# Substitutions in a minibinder against a nicotinamidase-related amidase

The target is a nicotinamidase-related amidase from Eubacteriales.

Target sequence: MLIKAENTAAIIVDVQEKLMPAMFNQEEVEKNVNRLVAGLKLLEVPMIVTQQYTKGIGMTIPSVIETFGDDFSYMEKTSFGVYGEAPIKEAIDGLGKKNIIVCGTETHVCVLQTCIQLKEAGYQPILVTDAAGSRHAEDRKFGIKRAIQEGVIVTTYEALLFELMGGSTCPVFRQISKIVK

Starting binder sequence: MSDSSSSATIARQARELKRFAEYLLANRKKYGLSKAEIKLIKIIIKALSKGNVSRKKLKRFARNLADIWRNAKNYKDSPEGRKFRALVREILSS

Every structure and outcome here reflects a computed view of the interface, not a laboratory measurement.

## A36I and N71W

Introduced into this binder, A36I and N71W together are a large setback for predicted binding. In the starting design, binder Ala36 in helix 2 rests against target Met59 and Pro62, while binder Asn71 in helix 3 lies against target Lys55. The mutant cannot be placed reliably on the target, so its contacts are unknown. Both replacements add bulk and may crowd the interface, but their effects cannot be separated. Neither is kept.

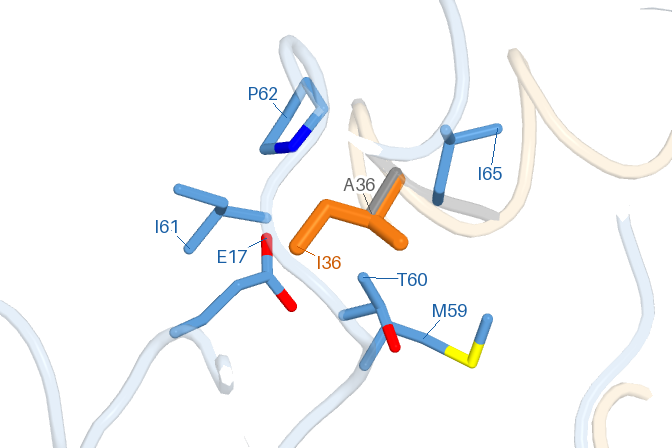
A36I is overlaid on the earlier design's pose, with the old side chain gray, the new one orange and target residues, including Met59 and Pro62, blue. The close-ups each come from a single predicted structure, whose polar contacts are dashed; the text counts only contacts that most of the models share.

## A36D and K39W

The predicted affinity of the A36D and K39W mutant, set against the starting design, comes out far behind. Binder Lys39, about a helical turn from Ala36, originally touches target Pro62 and forms a salt bridge with target Glu66. Tryptophan cannot supply that charge pair, and aspartate puts a negative charge where alanine meets nonpolar side chains. Either could be costly, although no dependable model of the complex emerges to show it. Both are discarded.

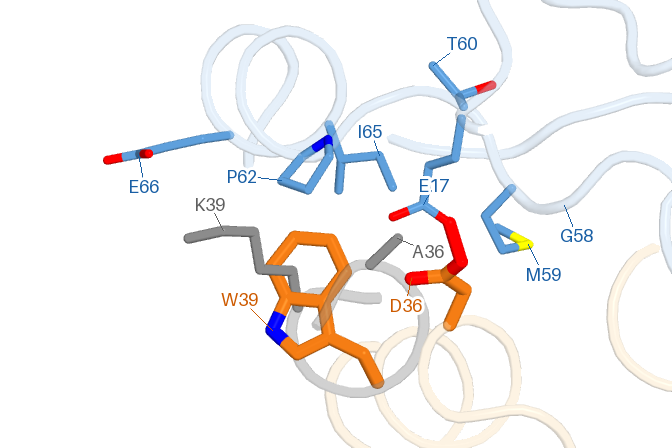
A36D and K39W are shown with target residues including Glu17, Met59, Pro62 and Glu66.

## N71Q

With N71Q alone, the binder is predicted to bind more weakly than the starting design. Glutamine retains the amide of binder Asn71, the neighbor of target Lys55, but carries it one methylene group farther out. The mutant's position on the target is uncertain, so contacts cannot explain the cost of this conservative substitution. Asn71 stays.

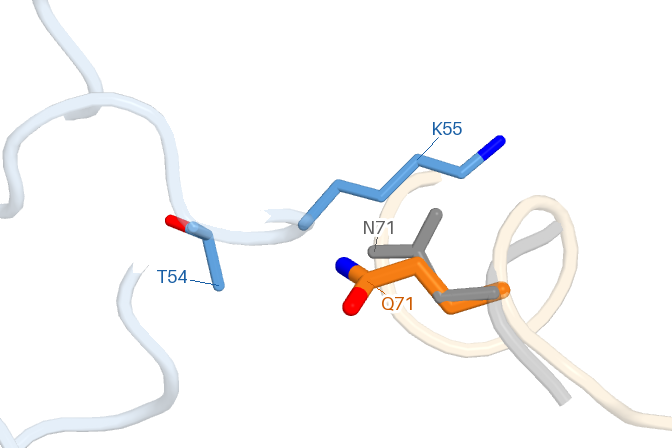
N71Q is shown with target Thr54 and Lys55.

## K35R and L40I

When introduced into this binder, K35R and L40I impair predicted binding to the target. Both lie in helix 2, where binder Lys35 touches target Pro62 and binder Leu40 nestles against target Met59, Phe72 and Tyr74. Arginine preserves charge and isoleucine preserves hydrophobicity, but each alters shape. Isoleucine branches closer to the backbone and may fit this patch less well, though the mutant yields no trustworthy binding geometry and either substitution could be responsible. The starting design is retained.

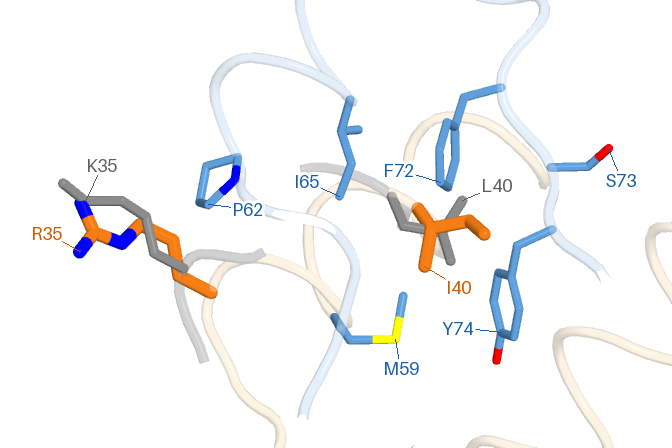
L40I and K35R are shown with target residues including Met59, Pro62, Phe72 and Tyr74.

## A36G

Introduced into this binder, A36G is a large improvement for predicted binding. Binder position 36 gives up its packing against target Met59 and Pro62, and its backbone now forms a hydrogen bond with target Glu17. The residue sits in the first turn of helix 2, where backbone NH groups lack partners within the helix and can readily bind a carboxylate. Removing the methyl group plausibly lets the helix end approach Glu17. This reading also fits the poor results of the mutants carrying the larger isoleucine or aspartate here.

Other contacts shift as well. Binder Ser34 gains a hydrogen bond to target Glu17, binder Leu40 meets target Ile65, and binder Lys57 forms a salt bridge with target Asp70. Binder Lys46 loses its packing and salt bridge with that aspartate, and binder Arg60 loses its hydrogen bond to target Ser73. A36G is carried forward, and this mutant becomes the best design so far.

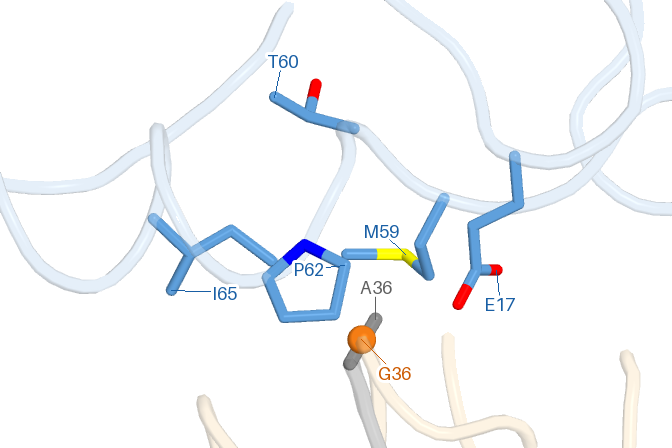
A36G is shown with target residues including Glu17, Met59 and Pro62.

## Q13M and D67G

The computed affinity of the Q13M and D67G mutant, set against the best design so far, comes out ahead. Binder position 13, in helix 1, has no persistent contact with the target as either glutamine or methionine. In helix 3, binder Asp67 leans on target Tyr74, which Gly67 only grazes, and elsewhere binder Lys39 gains packing against target Glu66.

Removing the aspartate may ease crowding beside Tyr74 or relieve repulsion from target Glu76, which lies close to it in the starting design. An indirect contribution from Met13 cannot be excluded, however. Both substitutions are carried forward alongside A36G.

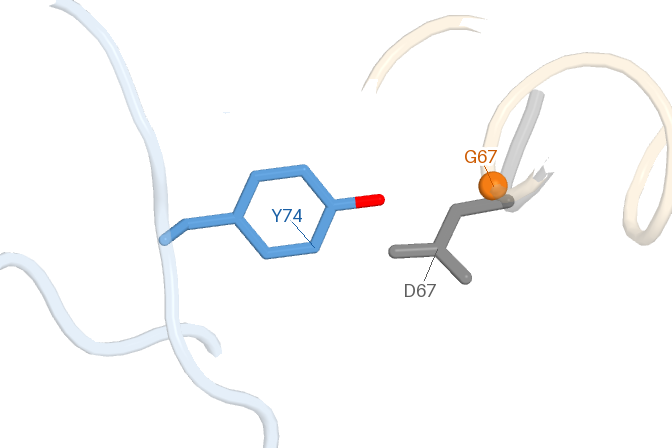
D67G is shown with target Tyr74.

## N71Y and V88T

With N71Y and V88T, the binder is expected to bind about as strongly as the best design so far. Whereas binder Asn71 touches only target Lys55, Tyr71 reaches target Thr54, Lys55 and Glu76 and forms a hydrogen bond with the glutamate. Binder position 88, in helix 4, stays off the interface before and after. Either the added contacts bring little net benefit, or a cost from Thr88 cancels it. Neither substitution is adopted.

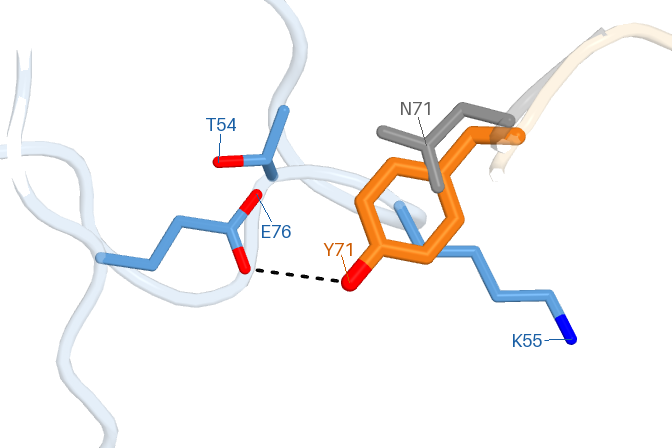
N71Y is shown with target Thr54, Lys55 and Glu76.

## S54T

When introduced into this binder, S54T has no appreciable effect on modelled binding. Binder Ser54 is a loop residue with no lasting target contact, and the same holds for threonine, whose extra methyl group presumably finds nothing on the target to engage. A salt bridge appears elsewhere, between binder Arg70 and target Glu76, without an overall gain. The serine is retained.

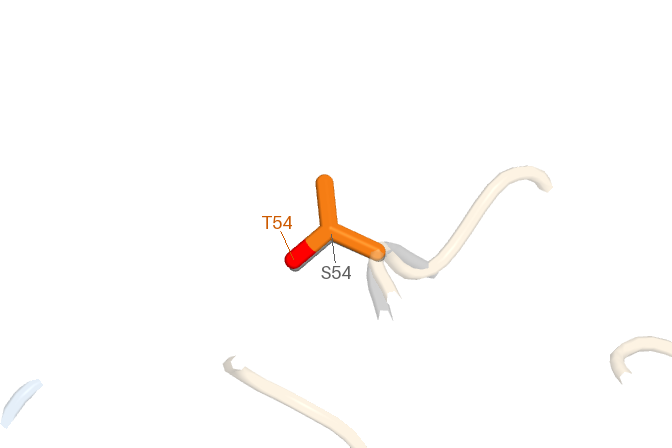
S54T is shown in the binder, with no target residue near enough to draw.

## N71Y and S78V

Introduced together, N71Y and S78V are a neutral change for predicted binding. Binder Tyr71 again keeps the contact with target Lys55 and adds packing against target Thr54 and a hydrogen bond to target Glu76. Binder Arg70 also pairs with that glutamate. At binder loop position 78, neither serine nor valine engages the target consistently. The same outcome with a different companion suggests that the tyrosine itself offers little, and the pair is set aside.

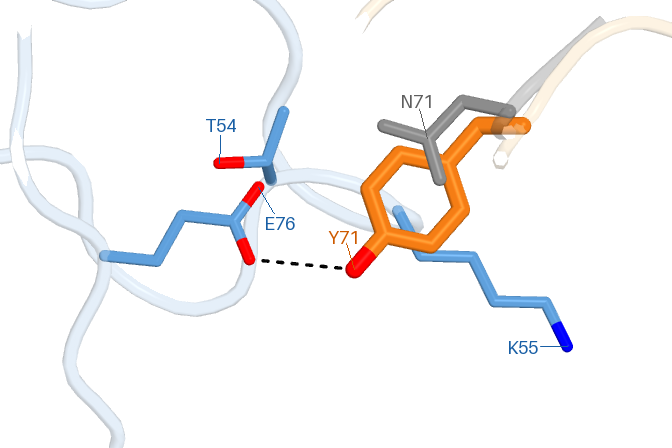
N71Y is shown beside target Thr54, Lys55 and Glu76.

## A47F and G67S

The predicted affinity of the A47F and G67S mutant falls behind that of the best design so far. In helix 2, binder Ala47 only brushes target Asp70, whereas Phe47 presses against it. Binder Ser67 replaces glycine's glancing contact with packing and a hydrogen bond to target Tyr74, and binder Lys57 gains a salt bridge with target Asp71.

The added contacts may carry hidden costs. A phenyl ring could screen the Asp70 carboxylate from water without replacing its hydrogen bonds. Alternatively, a side chain at binder position 67 may hinder the fit, consistent with the earlier gain when aspartate is removed. The two possibilities remain unresolved, and both substitutions are dropped.

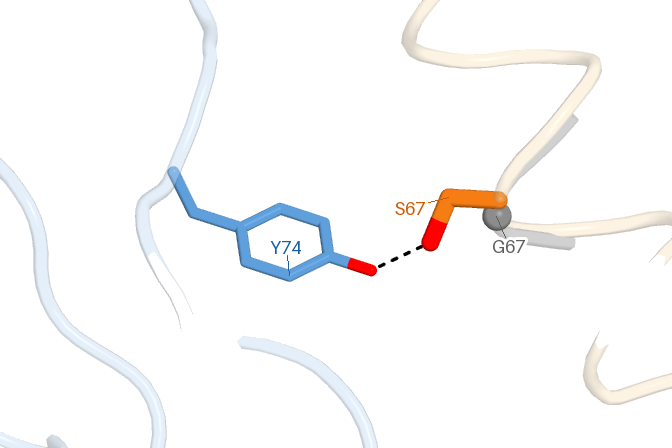
G67S is shown with target Tyr74.

## N71Y

Evaluated alone, N71Y gives a binder predicted to bind about as strongly as the best design so far. Binder Tyr71 once more extends the contact from target Lys55 to target Thr54 and Glu76, with a hydrogen bond to the latter. This time no companion substitution can mask a benefit. These polar target residues may be served about as well by water as by tyrosine. Size alone does not account for the earlier loss with the smaller glutamine, although that mutant has a different parent design. Asn71 is kept.

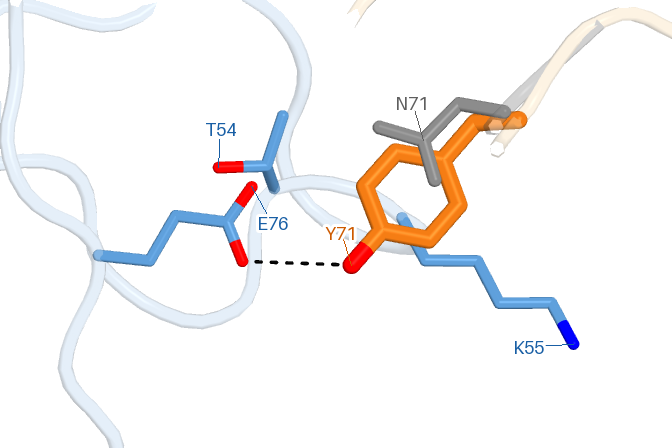
The single substitution N71Y is shown with target Thr54, Lys55 and Glu76.

## K39Y and R60M

When introduced into this binder, K39Y and R60M severely impair predicted binding. Binder Lys39 lies along target Pro62, Ile65 and Glu66 and forms a salt bridge with the glutamate, but Tyr39 retains only the proline contact. In helix 3, binder Arg60 forms a salt bridge with target Asp71 and a hydrogen bond to the backbone of target Asp70. Met60 loses both, while preserving the packing against target Asp71 and Ser73.

New salt bridges from binder Lys57 to target Asp71 and from binder Arg70 to target Glu76 do not compensate. The likely cause is the loss of well-placed positive charge facing an acidic surface, though each substitution's share is unknown. Neither is kept.

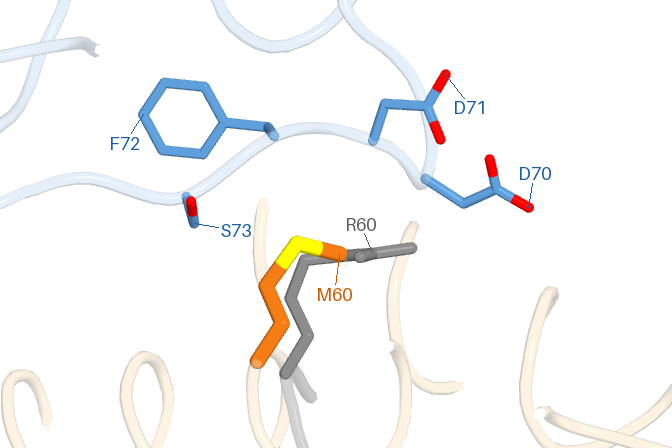
R60M is shown with target Asp70, Asp71, Phe72 and Ser73.

## S94Q

Introduced into this binder, S94Q is neutral for computed binding. It exchanges one uncharged polar side chain for another at the binder's C terminus, where neither holds a contact with the target. The salt bridge between binder Arg70 and target Glu76 reappears, again with no evident benefit. Ser94 stays.

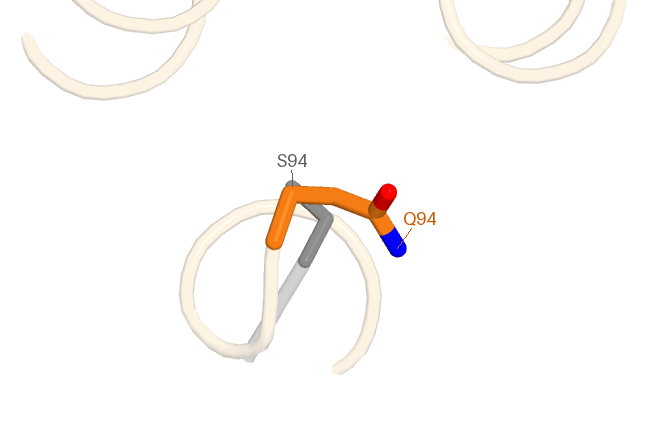
S94Q is shown in the binder, with no target residue within drawing range.

## K76E

The modelled affinity of the K76E mutant, set against the best design so far, comes out about even. The substitution reverses a charge in a binder loop, but neither lysine nor glutamate interacts steadily with the target. Positive charge therefore seems to matter mainly where it meets an acidic partner directly. The binder keeps Lys76.

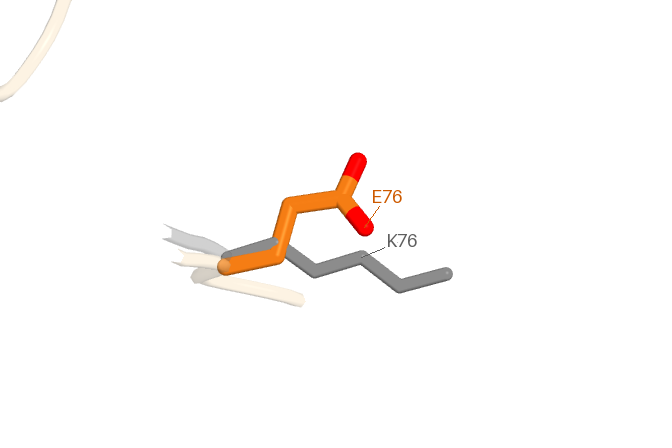
K76E is shown in the binder, with no target residue close enough to include.

## S5A

With S5A, the binder is predicted to bind about as strongly as the best design so far. Binder position 5 lies in helix 1 and has no sustained target contact with either side chain. Alanine generally favors a helix more than serine does, but any such stabilization goes unrewarded here. The substitution is not adopted.

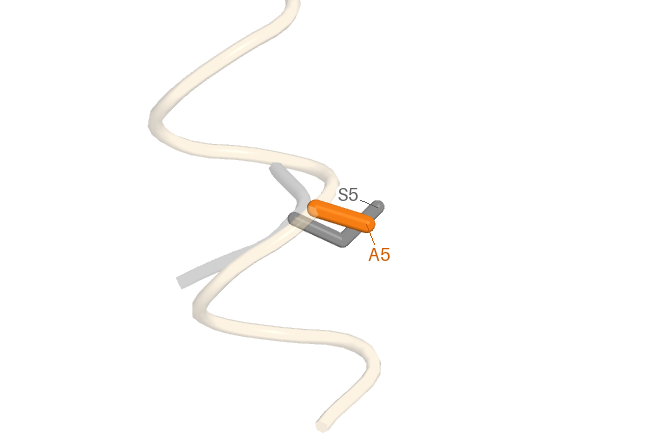
S5A is shown in the binder, with no target residue near enough to appear.

## The final design and what the target wants

The best design overall carries Q13M, A36G and D67G. It is predicted to bind far better than the starting design, and its interface is modelled with confidence.

Final binder sequence: MSDSSSSATIARMARELKRFAEYLLANRKKYGLSKGEIKLIKIIIKALSKGNVSRKKLKRFARNLAGIWRNAKNYKDSPEGRKFRALVREILSS

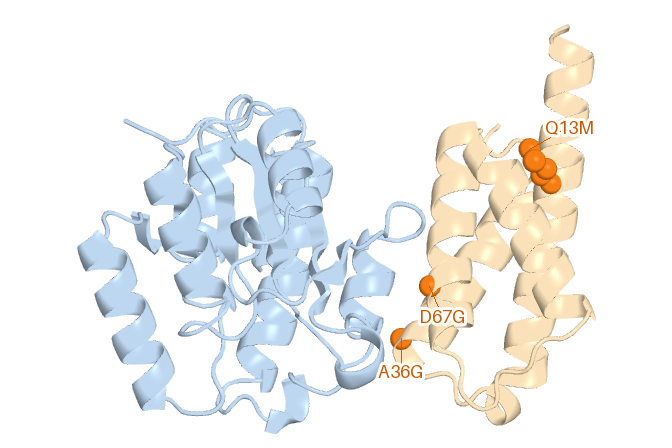
The final complex is shown with the target pale blue, the binder pale orange and the side chains that differ from the start as orange spheres.

The predictions favor an unobstructed start to binder helix 2. Glycine at position 36 is the only substitution that helps when tested alone, and in the final model its backbone joins binder Ser34 and the backbone of binder Lys35 in hydrogen bonding to target Glu17. Farther along the helix, hydrophobic side chains supply the packing: binder Leu40 against target Ile65 and Phe72, and binder Ile43 against target Ile65, Gly69 and Asp70.

Around this patch, the models favor long, positively charged side chains. Binder Lys39, Lys57 and Arg60 pair with target Glu66, Asp70 and Asp71, respectively. Binder Glu37 and Phe61 add packing against target Met59 and Asp70, and binder Asn64 bonds to the backbone of target Phe72, although these three positions, like 34, 43 and 57, are untested by substitution. Glycine is the preferred residue among those tried at binder position 67, on the evidence of paired substitutions, and asparagine suffices at position 71, where tyrosine does no better.

The predictions argue against glutamine at binder position 71. With the caution that double mutants require, they also discourage larger or acidic side chains at 36, removal of the positive charges at 39 and 60, and the pairs K35R with L40I and A47F with G67S. Single substitutions away from the interface change little, and extra contacts alone do not ensure stronger predicted binding.